# Mutating a nanobody against a Sphingobium sigma factor domain protein

The target is the RNA polymerase sigma factor 70 region 4 type 2 domain-containing protein from Sphingobium.

Target sequence: MTHDPHAAARQRYRAALAGLPAIPRIVFLLHSLDCLNYEQIAFRIGEDVGAVERHFATALKHLVREIDGPSQ

Starting nanobody, numbered sequentially along the chain: EVQLLESGGGLVQPGGSLRLSCAASGFTSEYELMYWVRQAPGKGPEWVSTISVRGGTTYYADSVKGRFTISRDNSKNTLYLQMNSLRAEDTAVYYCAKLILIGAYNAKHYRGQGTLVTVSS

Here is the predicted structure of the unmutated complex.
């Protein structure tokens, strides 16, 4: 039997990502993995830079709540 | 493996300042996010601040903007949270955490034991 000590956290991350509204999720991934800056993201989604920042913050709040919260 | 150890908590008067440290060891990635999360008595976890390693970009919850500053010393692999103008509502256990993004739907998560900050007159 193979154990993965990160499986629970990975599952929580996936669930948290899936639970995000589409735009905050897309903004999080574009910024964190594709390394686009806020201006590039704003151009792609047709919103201003301030909205992009708010979407990223929304994503961070949700991810932390789900990953760092109780498992119940 | 990654280990995180917070320090610097204590009792401070309202309006005071405190600097938290988080000594990190083990694996690092340019796609990691390091962050502070706090938990006040009887409440769920609240995101405080994040720093990305790749961009060096910082992010703050509205409740702490202008008062708290997150920073990282890459040579010491240490994360800091400078807390100024402290208020009673900042009282909480503060945890240092790391989220390492491996792919869009794959990440590893680590969190320290926490350090207590009490803001009281």
């Amino acid at each position: 039997m193979t154990h993965d000590p990160h499986a629970a956290a990975r599952q929580r991350y996936r669930a948290a990502l899936a639970g995000l509204p589409a735009i905050p999720r897309i903004v999080f991934l574009l910024h964190s993995l594709d390394c686009l800056n806020y201006e590039q993201i704003a151009f792609r989604i047709g919103e201003d830079v301030g909205a992009v920042e708010r979407h990223f913050a929304t994503a961070l709040k949700h991810l932390v709540r789900e990953i760092d919260g109780p498992s119940q | 493996e990654v280990q995180l150890l917070e320090s610097g908590g204590g009792l401070v008067q309202p309006g005071g300042s405190l600097r938290l440290s988080c000594a990190a060891s083990g694996f690092t990635s340019e796609y990691e996010l390091m962050y502070w999360v706090r938990q006040a008595p009887g409440k769920g976890p609240e995101w405080v601040s994040t720093i990305s390693v790749r961009g060096g970009t910082t992010y703050y919850a509205d409740s702490v903007k202008g008062r708290f500053t997150i920073s990282r010393d890459n040579s010491k692999n240490t994360l800091y949270l400078q807390m100024n103008s402290l208020r009673a509502e900042d009282t909480a256990v503060y945890y240092c955490a790391k989220l390492i993004l491996i792919g869009a739907y794959n990440a590893k998560h680590y969190r320290g034991q926490g350090t207590l900050v009490t803001v009281s007159s």

All structures and outcomes here are computed predictions, not measurements, and real binding may differ.

## L to T at position 99

Is this mutant expected to keep, gain or lose binding?

It is likely to lose binding, so the starting design remains the incumbent, the best so far. In CDR3, L99 rests against target Y13 and I67. The smaller, more polar threonine holds neither, which suggests that this spot needs hydrophobic reach.

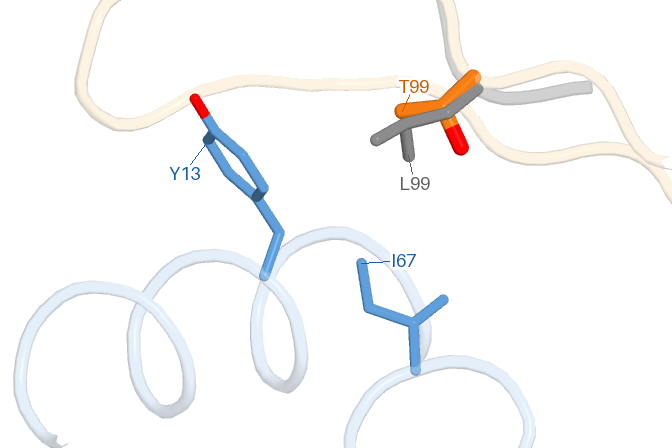
L to T at position 99 near target Y13 and I67, with the old side chain gray, the new orange and the target blue. Each close-up shows one of several predicted models, with close polar atoms joined by dashes; the discussion ignores those that don't recur across predictions.

## A to V at position 104, Y to K at position 110

Do these mutations reduce the binder's hold on the target?

No, the predicted hold is about the same, and the incumbent stays. V104 keeps the backbone hydrogen bond to target Y13 and adds packing against L29, while K110 gives up tyrosine's hydrogen bond and packing with target H6. The effects may cancel, or both may be small.

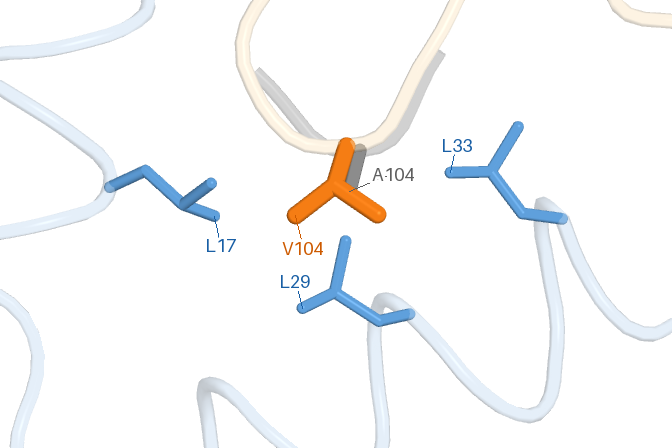
A to V at position 104, with target L17, L29 and L33.

## N to D at position 106

Is this mutant a worse binder than the incumbent?

No, it is predicted to bind about equally and is not kept. Aspartate retains asparagine's packing against target R10 and adds a salt bridge. The cost of stripping water from the charges may offset their attraction.

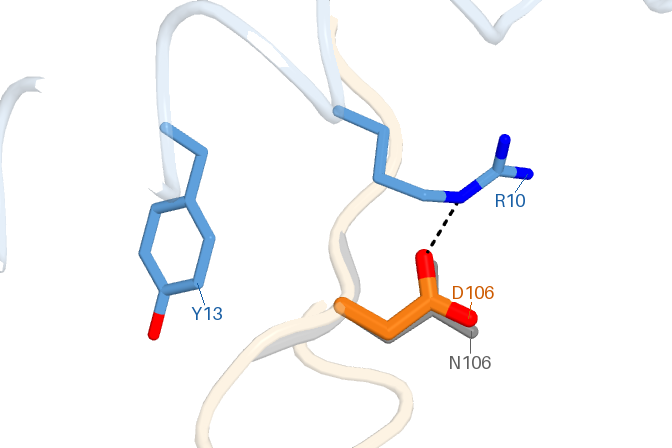
N to D at position 106, with target R10 and Y13.

## G to W at position 103, A to Y at position 107

How does this mutant fare against the incumbent?

It fares far worse in the prediction, which cannot place it reliably on the target. In the incumbent, G103 grazes target Y13 and L33, and A107 sits against Y13. Two large rings may not fit there, though neither can be blamed alone.

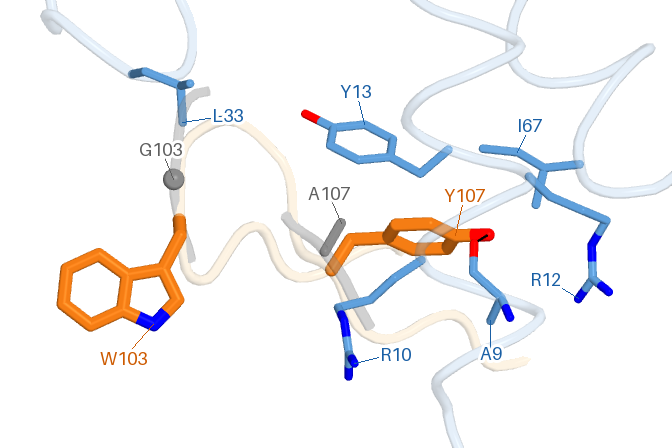
G to W at position 103 and A to Y at position 107, with target R10, Y13, L33 and I67.

## R to A at position 54, A to P at position 104

Consider this pair. Does it raise, lower or preserve binding?

It preserves predicted binding, and the incumbent stands. Shortening R54 in CDR2 removes its contact with target C35. P104 keeps the backbone hydrogen bond to target Y13 and reaches target L33, perhaps compensating.

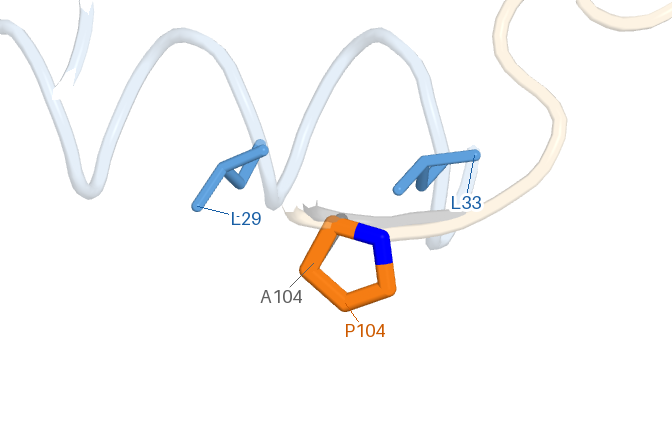
A to P at position 104, with target L29 and L33.

## L to Y at position 99, L to D at position 101, Y to F at position 110

Should we expect this mutant to keep, gain or lose binding?

Expect a large loss, with no dependable binding arrangement. The incumbent's two leucines together cover target Y13, F28, S32, L33 and I67, and its Y110 hydrogen bonds to target H6. Placing aspartate's charge on a mostly hydrophobic patch is a plausible cause, but the bulkier Y99 or the hydroxyl missing from F110 could contribute.

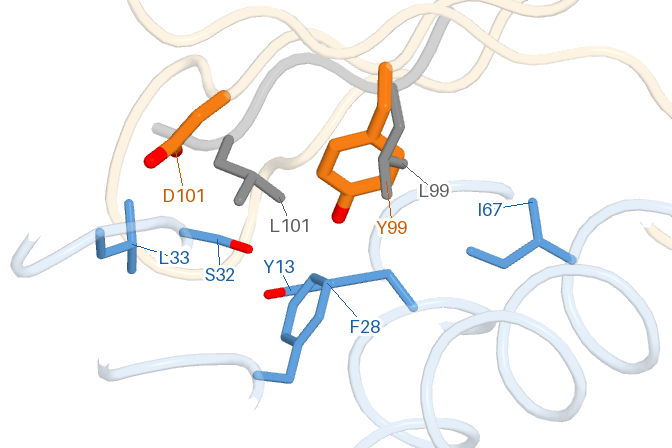
L to Y at position 99 and L to D at position 101, overlaid on the earlier pose, with target Y13, F28, S32, L33 and I67.

## K to V at position 108

Does this mutation loosen the binder's hold?

No, the modelled hold is essentially unaffected, and the incumbent stays. Valine lies against target H6 as lysine does, so that contact seems not to need a positive charge.

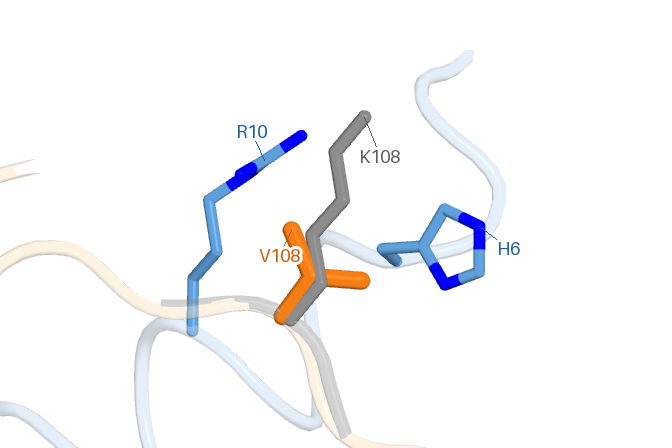
K to V at position 108, with target H6 and R10.

## I to P at position 100, Y to E at position 105, K to P at position 108

Is the binder worse after these mutations?

Yes, it is predicted to bind far worse. P100 gains packing and a backbone hydrogen bond with target Y13, and P108 still meets target H6. E105 forms a salt bridge with target R14 but loses tyrosine's backbone hydrogen bond there and its packing against R14 and L17. Binder Y31, L99 and L101 also lose contacts, perhaps because the prolines reshape CDR3.

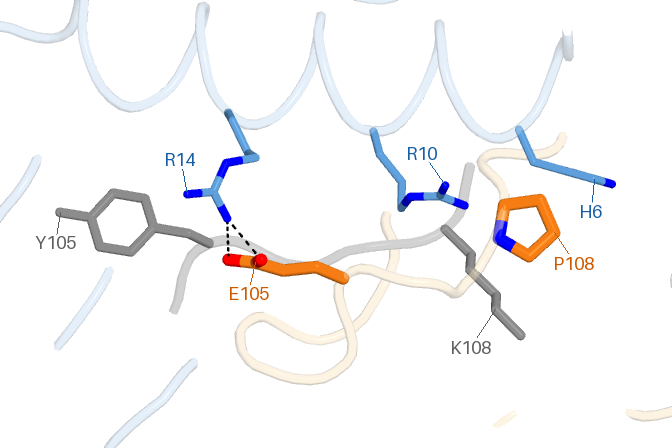
Y to E at position 105 and K to P at position 108, with the old binder overlaid on the new pose beside target H6, R10 and R14.

## N to D at position 106, K to L at position 108

How does this pair compare with the incumbent?

It fares better in the prediction and becomes the incumbent. D106 trades packing for a salt bridge with target R10, while L108 covers both H6 and R10. Elsewhere, binder V37 gains target D68 and binder L99 loses target I67. Since D106 alone makes little difference, the gain probably comes from leucine or the combination, which removes a positive charge near the target's arginines.

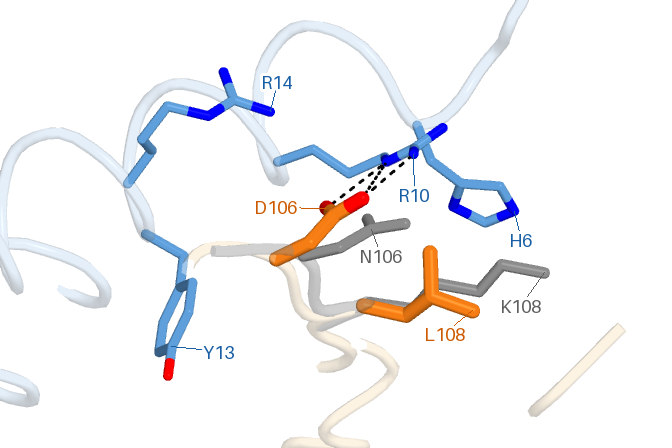
N to D at position 106 and K to L at position 108, with target H6, R10, Y13 and R14.

## A to H at position 97, G to I at position 103, D to L at position 106

Take these together. Do they raise, lower or preserve binding?

They lower predicted binding and are dropped. H97 and I103 only brush the target, like their predecessors, and L106 replaces the salt bridge to target R10 with packing. Binder Y35 and V37 also lose their contacts with target D68, including a hydrogen bond, so losses at either site may matter.

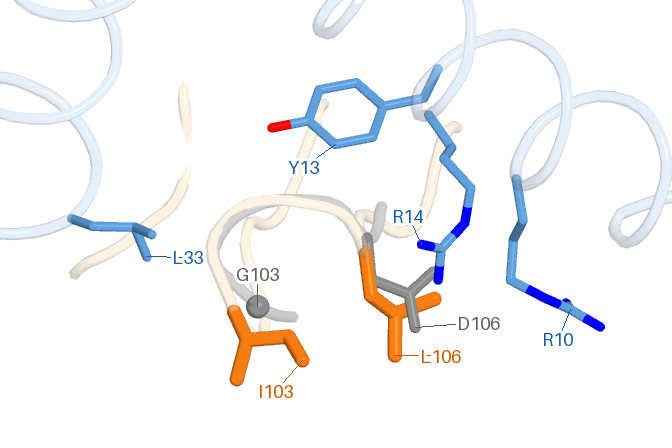
G to I at position 103 and D to L at position 106, with target R10, Y13, R14 and L33.

## Y to E at position 105, D to N at position 106, L to P at position 108

Is this mutant likely to keep, gain or lose binding?

It is likely to lose a great deal, and its placement is uncertain. The incumbent's Y105 lies across target R14, L17, A18 and R25, hydrogen bonding to R25. Removing that ring along with D106's salt bridge and L108's packing probably leaves CDR3 poorly anchored.

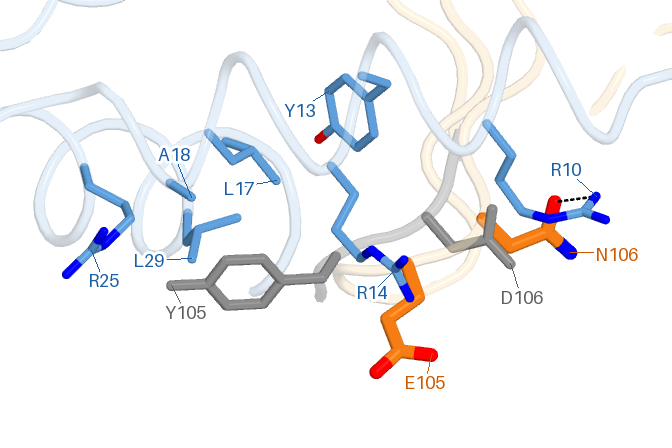
Y to E at position 105 and D to N at position 106, with target R10, R14, L17, A18 and R25.

## Y to D at position 59

Does this mutation weaken the hold on the target?

No, the predicted hold becomes firmer, making this the incumbent. In CDR2, Y59 hydrogen bonds to target H31 and touches H31, F56 and L60. Aspartate instead hydrogen bonds to target Y38 and touches Y38 and F56. Binder T57 now settles against target H31 and Y38, so the shorter side chain may allow a fit that outweighs the nearby like charge of target E53.

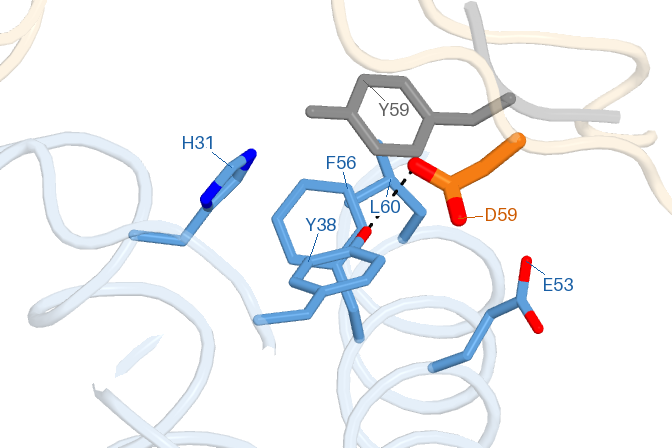
Y to D at position 59, with target H31, Y38, E53, F56 and L60.

## L to K at position 33

Does this mutant bind worse than the incumbent?

Yes, its computed binding is far worse. The binder's L33, in CDR1, contacts target F28 and S32, whereas lysine keeps only S32. Losing hydrophobic contact with the ring and bringing a charge near it probably costs much more than A104's regained backbone hydrogen bond to target Y13 repays.

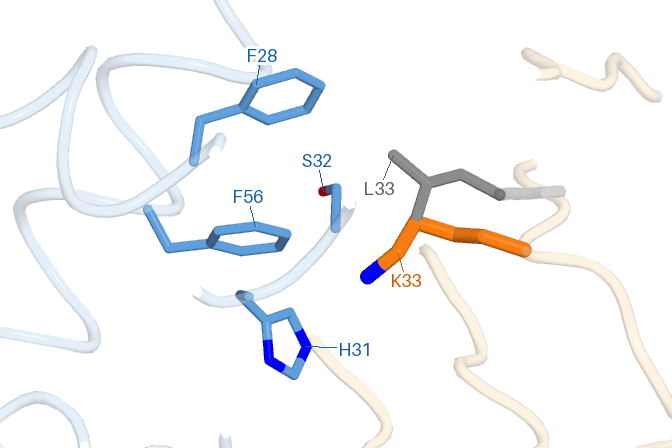
L to K at position 33, with target F28, H31, S32 and F56.

## Y to D at position 31, L to F at position 108

How does the binder fare with these mutations?

It fares about equally in the prediction, so neither is kept. Y31 leans on target L33 and C35, which D31 only skims, while F108 covers target H6 and R10 as leucine does. The ring at position 31 seems dispensable, unless phenylalanine masks its loss.

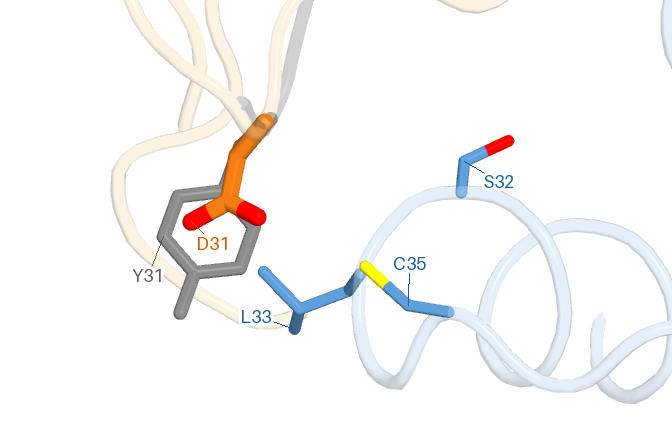
Y to D at position 31, with target S32, L33 and C35.

## E to Q at position 32, G to L at position 55, A to L at position 104

Consider this mutant. Is binding raised, lowered or preserved?

Predicted binding is raised, and all three mutations enter the incumbent. L55 reaches target C35 and L36, where glycine makes no lasting contact. Position 32 still has no stable partner, position 104 still only grazes the target, and D106 adds a salt bridge to target R14. The new packing and bridge are plausible causes, but no mutation is tested alone.

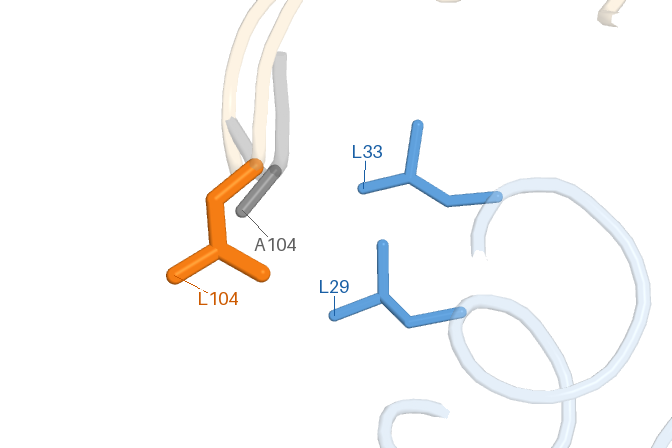
A to L at position 104, with target L29 and L33.

## D to Y at position 59, D to N at position 106, L to P at position 108

Would you expect binding to be kept, gained or lost?

A large loss is predicted. Y59 returns to target H31 and L60 but leaves Y38, and binder T57 loses its packing. N106 touches target R10 without either salt bridge, and P108 lets go of target H6 and R10. Both CDR2 and CDR3 appear to suffer.

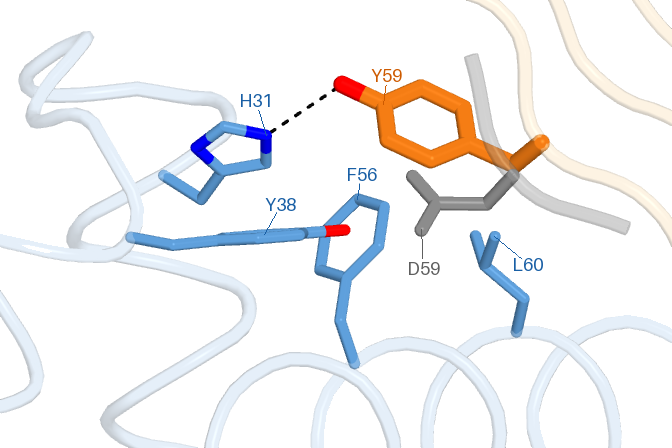
D to Y at position 59, with target H31, Y38, F56 and L60.

## L to R at position 55, D to Y at position 59, D to N at position 106

Do these mutations reduce the binder's hold?

Yes, the predicted hold is greatly reduced, and the incumbent stays. R55 exchanges packing against target C35 and L36 for a hydrogen bond to C35's backbone and contact with N37. Y59 hydrogen bonds to target H31 instead of Y38, and N106 loses both salt bridges. This mutant and the previous one both remove the two aspartates, suggesting that at least one matters considerably.

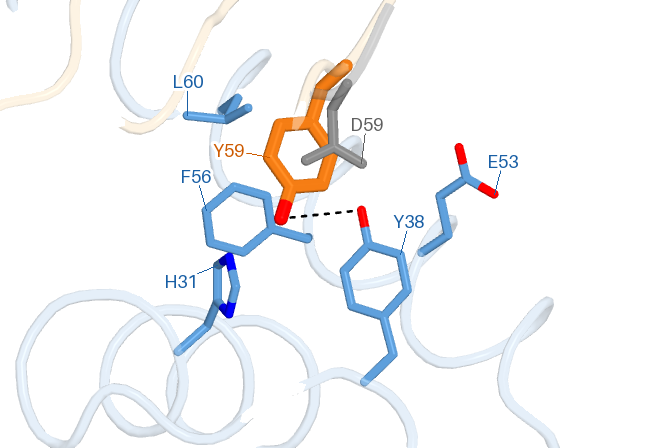
D to Y at position 59, with target H31, Y38, E53, F56 and L60.

## The best design and what the predictions favor

The overall best design is: EVQLLESGGGLVQPGGSLRLSCAASGFTSEYQLMYWVRQAPGKGPEWVSTISVRLGTTDYADSVKGRFTISRDNSKNTLYLQMNSLRAEDTAVYYCAKLILIGLYDALHYRGQGTLVTVSS

It carries Q32, L55, D59, L104, D106 and L108, and is predicted to bind far better than the start, with a confidently modelled interface.

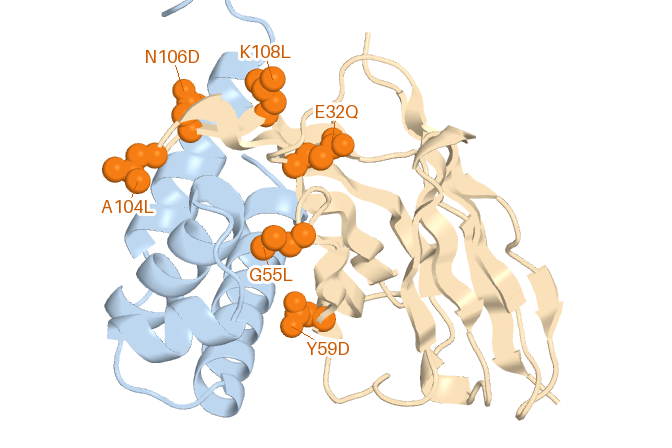
The final complex, with the target pale blue, the binder pale orange and the mutated side chains as orange spheres.

The predictions favor hydrophobic side chains at binder position 33, against target F28, and position 99, against target Y13 and I67. Combined mutations also support leucine at 55 and 101, tyrosine at 105, and leucine or phenylalanine at 108. Binder Y35, V37, W47 and H109 cover the target helix around V64 and D68, though no mutant tests them.

Aspartate is favored at 59, where it hydrogen bonds to target Y38, and, alongside L108, at 106, where it pairs with target R10 and R14. The predictions disfavor lysine at 33 and threonine at 99. Less certainly, because these mutations come in groups, they also argue against acidic residues at 101 and 105, large rings at 103 and 107, and proline at 108.